Substitutions in an antibody Fv against a ribonuclease P protein

The target is the ribonuclease P protein component from Nautiliaceae, or possibly one domain of it: MSGLNKKEIKDVLKKGKRFYSDNFLLYYLPSDTLKVSPIVSKKISKKAVIRNKIKRRIRYIAYNLLSNGGFAIVAKKDISEYDFEKLYEEFKKLATKIN

The starting antibody Fv is: VH: QVQLVQSGAEVKKPGSSVKVSCKASGYTLSRQLIHWVRQAPGQGLEWIGYIIISGDIAEYNQKFKDKATITADESTNTAYMELSSLRSEDTAVYYCARIFLDFDYWGQGTLVTVSS VL: DIQMTQSPSTLSASVGDRVTITCSASSSRSRVHWYQQKPGKAPKLLIYTVDKLQSGVPARFSGSGSGTEFTLTISSLQPDDFATYYCHQPLNPPLTFGQGTKVEVK

In silico complex, binder last:
């Protein structure tokens, strides 16, 4: 299990605090552990390889920046080829709003 | 105090495999990324990949995708890297590391020697 | 992928010299680290995020740069500073290192 299980994702999406940026929608519930589930819909890309790349980018950024909690992180755009430095700085700003 | 302690040196024959361990200890960093980096004799540093221990999710440098398998055991806070189909070119020191953006911790390195 | 290109590959210097090592990134970076490595030892972080000195690192080490060009400077080389130095970009997987600069006694 790479992050939140199916039930935990439903709970975070339904009950979690929401935080927004240009490229990310972040849902958060407090937890004693850090679990991150990137969500990339087929509306963002029909190609699985691209969706998986976006998930890898989100995971890497999130696990470097987030404190304990359950997080569902939705990609709002196809960020697979975006400037990684700018994505990181955007996410860092988003992370400062949590708690 | 965070420490990364790796398993001992290995001498292997071509075609075999080896599994290197990296045990993390100290205060709780269980959700942190463990990176694997190699250094062939007289050469520079090459990033192999990372794993998120708590999720057992590994990501690889494309160069090593078919060579390395990175795994973890959260209960023992240990990361593993297995190298398959060993060749003489795989002879190197293999490091595990926690690389943050403002600090890092490195294991002592594991020498893997591949010779006939 | 982000290529990090160091120069020079080898540098001969004497104690007391000012040493400058450069690193060129294939695209603009805001985060570049510098490592020191001695034979048989793991790399040691000296400078993080371009110009920030790691705790316990002597003040004679400094980093600078922006965009694609970065430097590590040793203001007055000491006997302990003969080592190999690597620049590194820690942010965009695959993570990459410069090929290294060996600083050796003249």
């Amino acid at each position: 299990m790479s992050g939140l299980n199916k039930k935990e994702i439903k709970d975070v999406l339904k009950k979690g605090k929401r935080f927004y940026s240009d490229n990310f929608l972040l849902y958060y519930l407090p937890s004693d552990t850090l679990k991150v589930s990137p969500i990339v819909s087929k509306k963002i890309s029909k190609k699985a390889v691209i969706r998986n790349k976006i998930k890898r980018r989100i995971r890497y950024i999130a696990y470097n920046l987030l404190s304990n909690g359950g997080f569902a992180i939705v990609a709002k755009k196809d960020i697979s080829e975006y400037d990684f430095e700018k994505l990181y700085e955007e996410f860092k700003k988003l992370a400062t709003k949590i708690n | 105090q965070v420490q990364l302690v790796q398993s001992g040196a290995e001498v292997k024959k071509p075609g075999s495999s080896v599994k290197v361990s990296c045990k993390a200890s100290g205060y709780t960093l269980s959700r942190q990324l463990i990176h694997w980096v190699r250094q062939a004799p007289g050469q520079g540093l090459e990033w192999i990949g990372y794993i998120i221990i708590s999720g057992d999710i590994a990501e690889y440098n494309q160069k090593f995708k078919d060579k390395a398998t990175i795994t973890a055991d959260e209960s023992t806070n240990t990361a593993y890297m297995e190298l398959s189909s060993l060749r003489s070119e795989d002879t190197a020191v293999y490091y595990c590391a926690r690389i943050f953006l403002d600090f890092d911790y490195w294991g002592q390195g594991t020498l893997v020697t591949v010779s006939s | 992928d982000i290529q990090m290109t160091q120069s020079p590959s080898t540098l001969s210097a004497s104690v007391g010299d000012r040493v400058t090592i450069t690193c060129s990134a294939s695209s603009s970076r805001s985060r570049v680290h510098w490592y020191q490595q001695k034979p048989g030892k793991a790399p040691k972080l000296l400078i993080y995020t371009v110009d920030k000195l790691q705790s316990g690192v002597p003040a004679r080490f400094s980093g600078s740069g922006s965009g694609t060009e970065f430097t590590l400077t040793i203001s007055s080389l000491q006997p302990d500073d003969f080592a190999t130095y690597y620049c590194h970009q820690p942010l965009n997987p695959p993570l990459t290192f410069g090929q290294g600069t060996k600083v050796e006694v003249k």

The site is mostly helical. Target Tyr60 lies among heavy Leu33, His35 and Tyr50 and light Pro93 and Leu95. The heavy chain also meets target Tyr63 and the basic pair Arg56 and Arg59, while the light chain covers target Phe84, Tyr88 and the acidic pair Glu85 and Glu89.

All structures here are predicted, and the binding changes are calculated from them rather than measured. Numbering is sequential along each chain, and binder residues are marked heavy or light. Each variant is made from the current lead, initially the starting design, and its substitutions are kept only if it becomes the new lead.

Heavy R31S, heavy G55K and light S30I together send computed binding sharply down. In the lead, heavy Arg31 rests against target Tyr63, heavy Gly55 grazes the target's N-terminus, and light Ser30 hydrogen-bonds to target Glu85. The variant cannot be placed reliably on the target, so there are no new contacts to show which substitution is responsible.

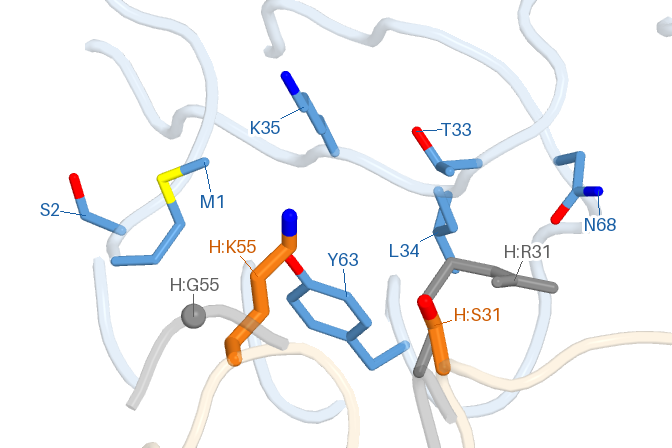
Heavy R31S and G55K near target Met1, Ser2 and Tyr63, with old side chains in gray, new ones in orange and target residues in blue. Each close-up shows one of several predicted models, with close polar atoms joined by dashes; the text follows the consensus of the predictions, so the two can differ.

With heavy L33V, light S30F and light R31H, computed binding stays about level. Heavy Val33 contacts target Tyr63 and Asn64 in place of Tyr60, and light Phe30 lies against target Glu85 and Lys86. Light His31 trades the salt bridge to target Glu89 for hydrogen bonds to Glu85 and Glu89. Light Pro90 loses its backbone hydrogen bond to target Tyr60, and the gains and losses may simply cancel.

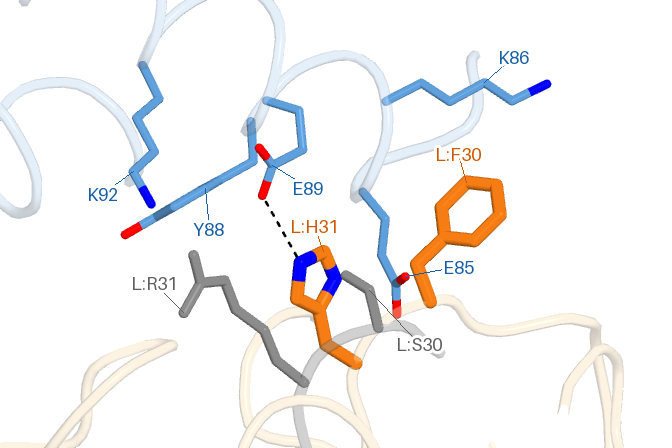
Light R31H and S30F beside target Glu85, Lys86, Tyr88 and Glu89.

Light S30K alone makes little difference to the calculation. The serine's side-chain hydrogen bond to target Glu85 goes, but the backbone bond stays. Lysine forms no salt bridge despite the nearby acids, which suggests that this CDR-L1 position works mainly through its backbone.

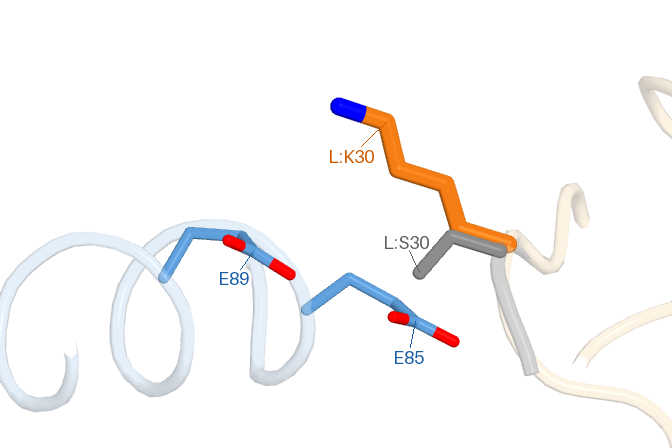
Light S30K with target Glu85 and Glu89.

Light R31Y is favored by the calculation and becomes the current lead. The arginine pairs with target Glu89 but also sits near the like charge of target Lys92. Tyrosine lies against target Glu85, Tyr88 and Glu89, hydrogen-bonds to Glu89 and adds a backbone bond to Glu85. A neutral ring probably suits this helix because it covers more surface without the charge repulsion.

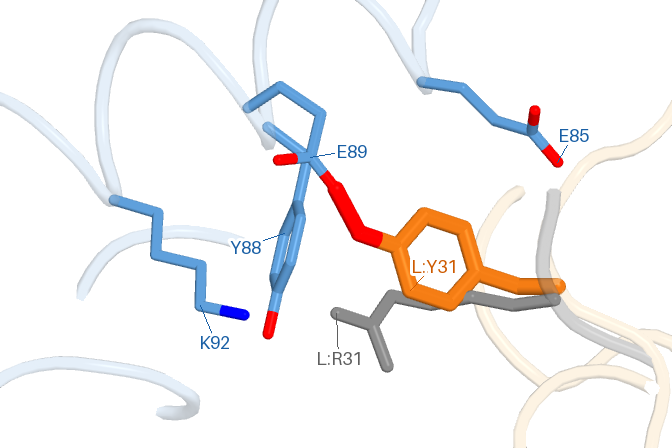
Light R31Y among target Glu85, Tyr88, Glu89 and Lys92.

Heavy I57E leaves computed binding essentially unchanged. This CDR-H2 residue gives up packing against target Ser2 and Arg59 for a salt bridge with Arg59. Meanwhile, heavy Glu59 loses its packing and salt bridge with target Arg56, so one ion pair appears to replace another.

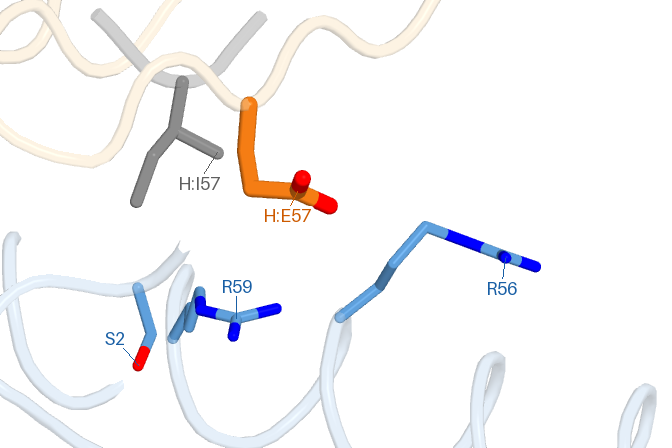
Heavy I57E facing target Ser2, Arg56 and Arg59.

The combination of heavy Y50I, heavy I57Y and light Y31M is strongly disfavored by the calculation. Light Met31 keeps only the contact with target Tyr88. Heavy Ile50 still touches target Tyr60, but heavy Leu33 and His35 no longer do. Although heavy Tyr57 reaches target Arg59 and Tyr63, thinner contact in two other regions is a plausible cause of the drop.

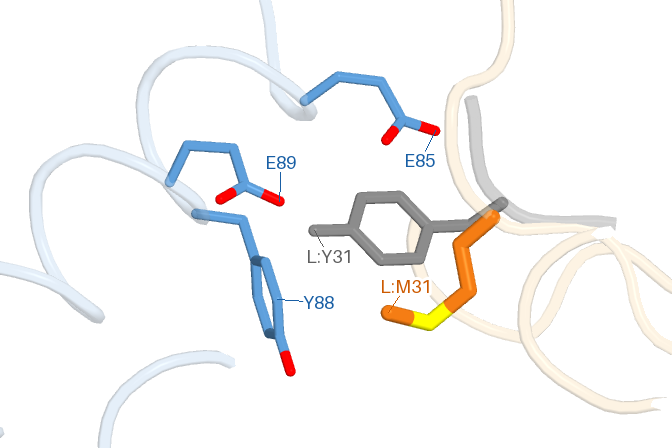
Light Y31M next to target Glu85, Tyr88 and Glu89.

Pairing heavy G55Y with light L91R brings computed binding far down. Heavy Tyr55 gains contacts with target Ser2, Gly3, Val36, Arg59 and Tyr63, and light Arg91 forms salt bridges with target Glu85 and Glu89. However, the light Leu91 contact with target Phe84 disappears, and light Tyr31 stops packing against target Glu85 and Tyr88. The new ion pairs may not repay the disturbed packing and the cost of taking a charge out of water, though neither substitution is tested alone.

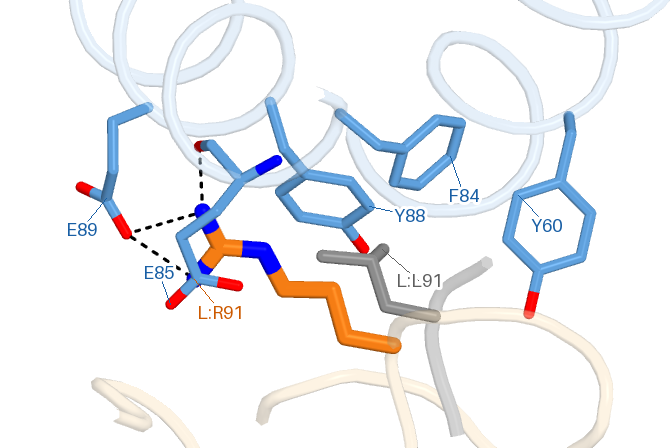
Light L91R with target Tyr60, Phe84, Glu85, Tyr88 and Glu89.

Heavy F100T is neither favored nor disfavored by the calculation. In this lead the CDR-H3 phenylalanine only brushes target Tyr63 and Asn64, so there seems little to lose when threonine makes no lasting contact. The backbone bond from light Pro90 to target Tyr60 also goes, at no evident cost.

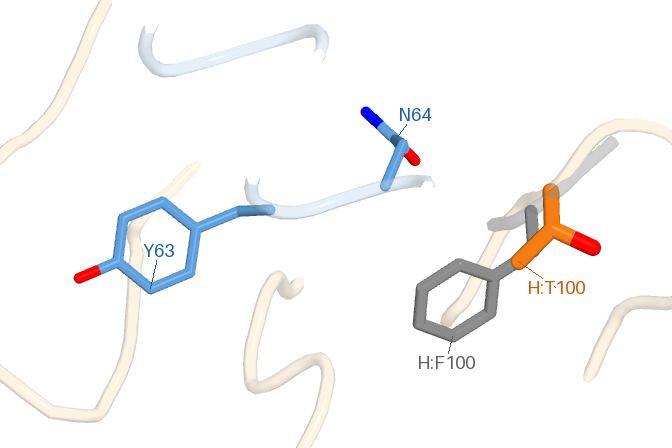
Heavy F100T near target Tyr63 and Asn64.

For the variant carrying heavy H35I, heavy D56L and light S30N, computed binding goes down. Heavy Ile35 lacks the histidine's contact with target Tyr60, heavy Leu56 finds no stable partner, and heavy Glu59 loses its salt bridge to target Arg56. Light Asn30 keeps the backbone bond to target Glu85, as the tolerated lysine does. The heavy-chain losses are therefore a likely but unproven explanation.

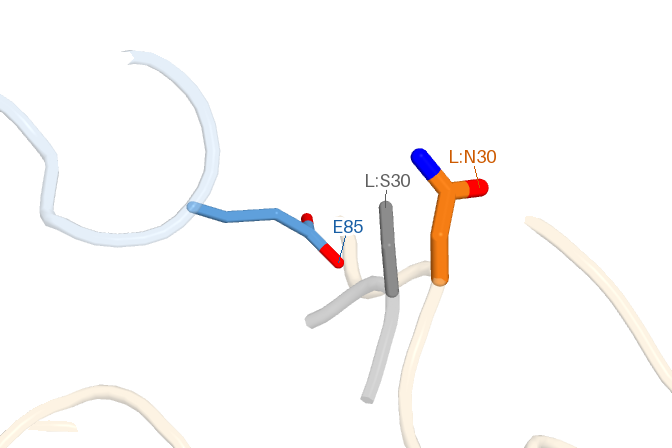
Light S30N beside target Glu85.

Heavy I52L, light S30Q and light L95G are disfavored as a set by the calculation. Heavy Leu52 retains target Tyr63 and adds Ser2, and light Gln30 retains the backbone bond to target Glu85. Light Gly95 removes a glancing contact with target Tyr60, which also loses heavy Leu33 and His35. A looser pocket around that ring may outweigh the gains at the edge of the site.

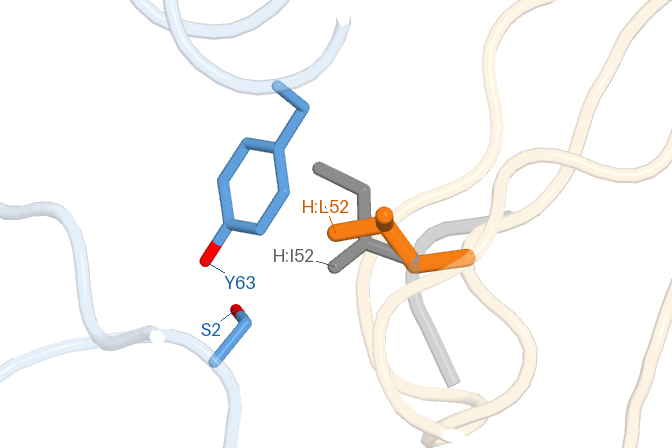
Heavy I52L with target Ser2 and Tyr63.

When heavy L33S is combined with heavy E59K, computed binding falls steeply. No dependable structure of the complex emerges, so only the old contacts offer clues. Serine would remove hydrophobic surface from beside target Tyr60, and lysine would put a positive charge where glutamate pairs with target Arg56. Either could be costly.

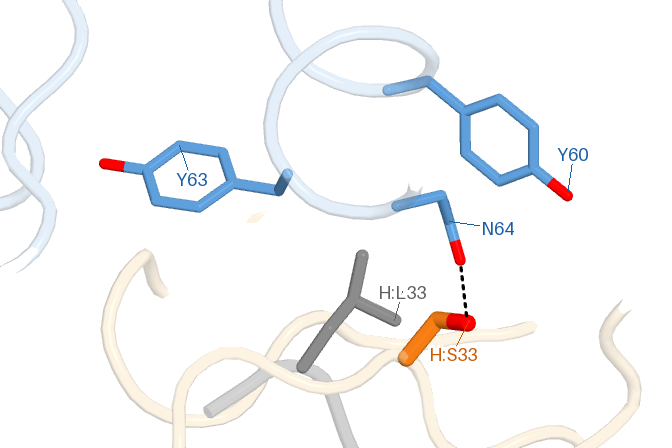
Heavy L33S near target Tyr60, Tyr63 and Asn64.

A variant with heavy L33Y, heavy E59P and light P93S is heavily disfavored by the calculation. Heavy Tyr33 touches target Tyr60 and Tyr63, but heavy Pro59 cannot form the salt bridge to target Arg56, and light Ser93 gives up the proline's packing against target Tyr60 and Phe84. The whole binder shifts, and new salt bridges to target Arg59 and Asp83 apparently fail to compensate.

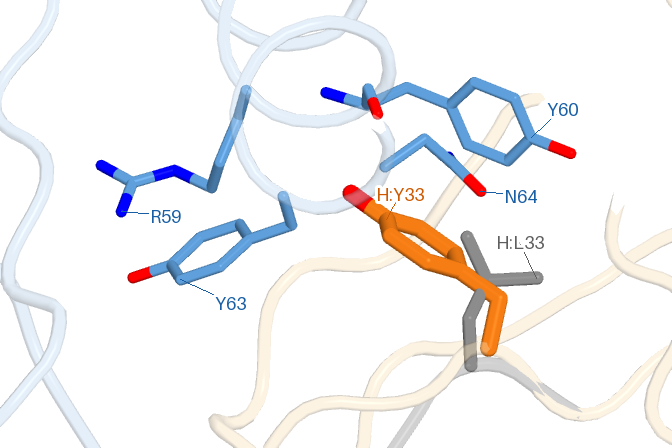
Heavy L33Y with target Arg59, Tyr60, Tyr63 and Asn64, the old binder superimposed on the new pose.

Heavy G55W, heavy I57E and light S30K together send computed binding up, and this variant becomes the current lead. Where glycine offers almost no contact, heavy Trp55 spreads over target Ser2, Gly3, Arg59 and Tyr63 and hydrogen-bonds to Tyr63. Heavy Glu57 pairs with target Arg59, this time without costing the salt bridge to Arg56, and light Lys30 keeps the backbone bond to target Glu85. Target Tyr60 loses its contacts with heavy His35 and light Pro90. Since the other two substitutions are each neutral alone, the tryptophan's broad ring is a plausible source of the gain, but no variant isolates it.

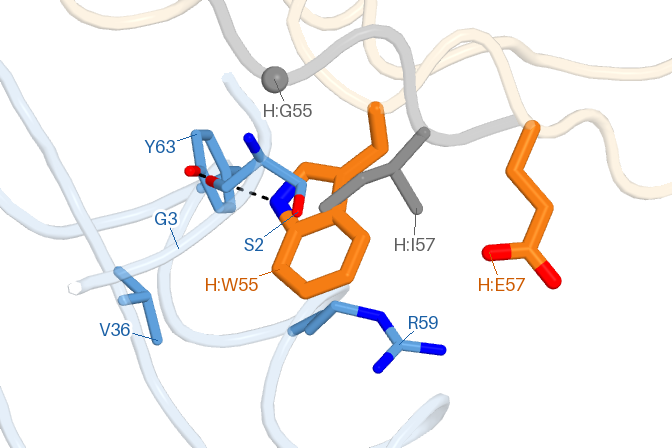
Heavy G55W and I57E among target Ser2, Gly3, Arg59 and Tyr63.

Light L91D causes a large drop in computed binding. The CDR-L3 leucine nestles against target Phe84, Glu85 and Tyr88, with a backbone hydrogen bond to Tyr60, whereas the variant has no trustworthy predicted placement. Aspartate probably fits poorly because it takes a hydrophobic partner from the aromatic rings and brings a negative charge up to target Glu85.

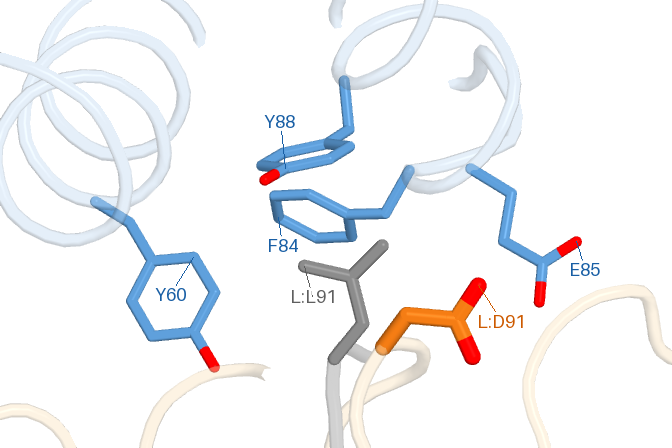
Light L91D, overlaid on the earlier design's pose, with target Tyr60, Phe84, Glu85 and Tyr88.

Heavy L33V with heavy S54A is favored by the calculation and takes over as the current lead. Heavy Val33 keeps target Tyr60 and adds Tyr63 and Asn64, while heavy Ala54 settles against Tyr63. Heavy Phe100 now packs against target Asn64, Leu65 and Tyr88, although heavy Arg31 lets go of Leu65 and light Leu91 loses its backbone bond to target Tyr60. The smaller side chains may let the heavy loops seat more closely. Their shares cannot be separated, and heavy L33V also appears in an earlier, neutral combination.

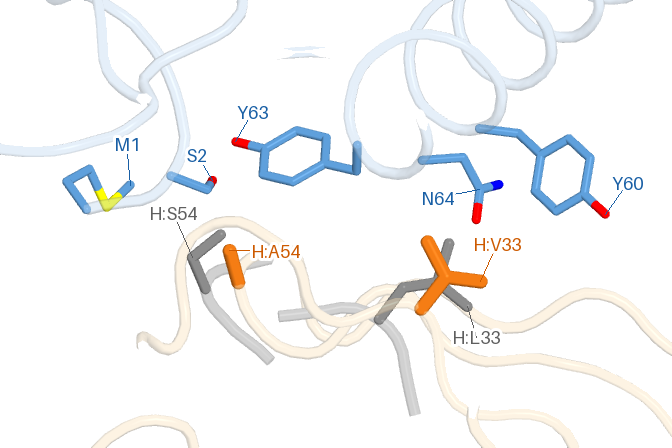
Heavy L33V and S54A beside target Ser2, Tyr60, Tyr63 and Asn64.

With light N92Y, computed binding goes down. The asparagine hydrogen-bonds to target Asp83 and touches Phe84, and tyrosine keeps only the latter contact. Light Arg29 also loses its salt bridge to target Asp83, and heavy Phe100 comes away from target Leu65 and Tyr88. The bulky ring seems to disrupt a polar network that a small amide supports.

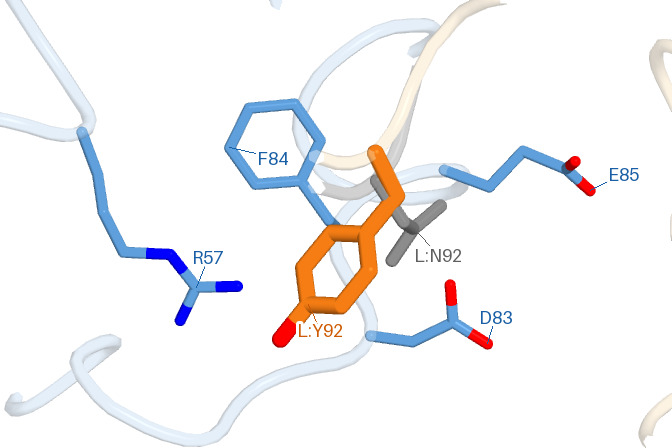
Light N92Y near target Arg57, Asp83 and Phe84.

Heavy F100T together with light N92Y is disfavored by the calculation. Both polar links to target Asp83 are again missing, and heavy Thr100 makes none of the phenylalanine's contacts with target Asn64, Leu65 and Tyr88. Because light N92Y lowers computed binding by itself, this variant does not establish a separate cost for the threonine.

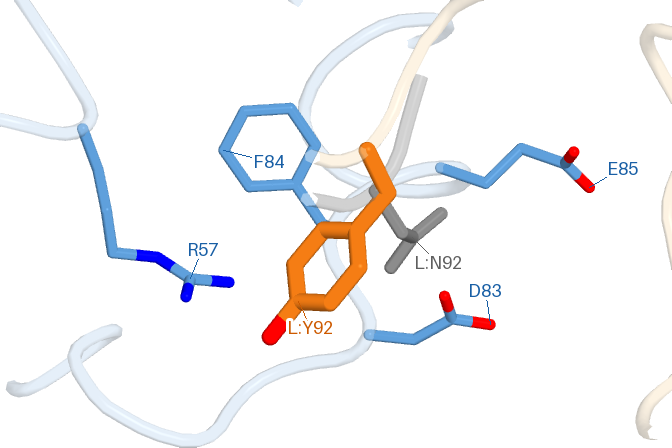
Light N92Y in the paired variant, with target Asp83, Phe84 and Glu85.

Light Y31F holds computed binding about steady, and the lead keeps its tyrosine. Phenylalanine loses the hydrogen bond to target Glu89 but preserves the backbone bond to Glu85 and the packing against Glu85, Tyr88 and Glu89. This suggests that the ring matters more than its hydroxyl.

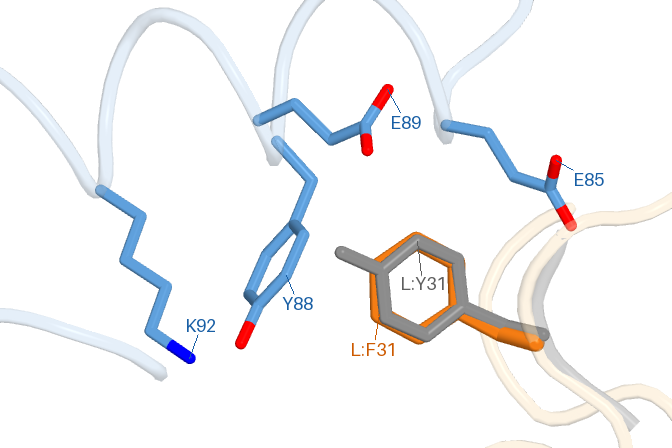
Light Y31F among target Glu85, Tyr88, Glu89 and Lys92.

The best design overall carries heavy L33V, S54A, G55W and I57E with light S30K and R31Y. Its interface is predicted with confidence, and its computed binding is far above that of the starting design. Its sequence is: VH: QVQLVQSGAEVKKPGSSVKVSCKASGYTLSRQVIHWVRQAPGQGLEWIGYIIIAWDEAEYNQKFKDKATITADESTNTAYMELSSLRSEDTAVYYCARIFLDFDYWGQGTLVTVSS VL: DIQMTQSPSTLSASVGDRVTITCSASSSRKYVHWYQQKPGKAPKLLIYTVDKLQSGVPARFSGSGSGTEFTLTISSLQPDDFATYYCHQPLNPPLTFGQGTKVEVK

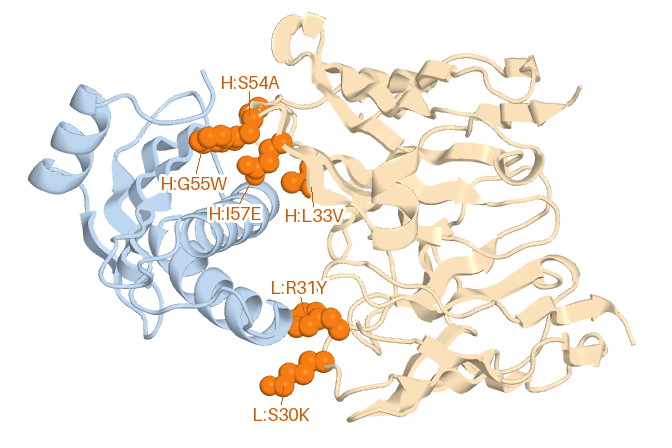
The whole final complex, with the target in pale blue, the binder in pale orange and the side chains that differ from the start as orange spheres.

The predictions favor a binder that fits closely around target Tyr60, Tyr63, Phe84 and Tyr88. On the heavy chain, that means compact nonpolar residues at 33 and 54 alongside Tyr50 and Ile52, with Phe100 and Leu101 reaching target Tyr88. The favored combination also has tryptophan at heavy 55, spanning the target's N-terminus and Tyr63, and glutamates at heavy 57 and 59 opposite target Arg59 and Arg56. On the light chain, the predictions favor an aromatic ring at 31, a hydrophobic leucine at 91 and a small hydrogen-bonding residue at 92, with Pro93 against target Phe84. Light 30 binds through its backbone and appears tolerant.

The clearest things to avoid are a charge at light 91, especially a negative one, and a bulky ring at light 92. Combinations that replace heavy Glu59 or strip several contacts from target Tyr60 are generally disfavored too. An added salt bridge does not by itself predict stronger binding here, so each should be weighed against the packing and ion pairs it displaces.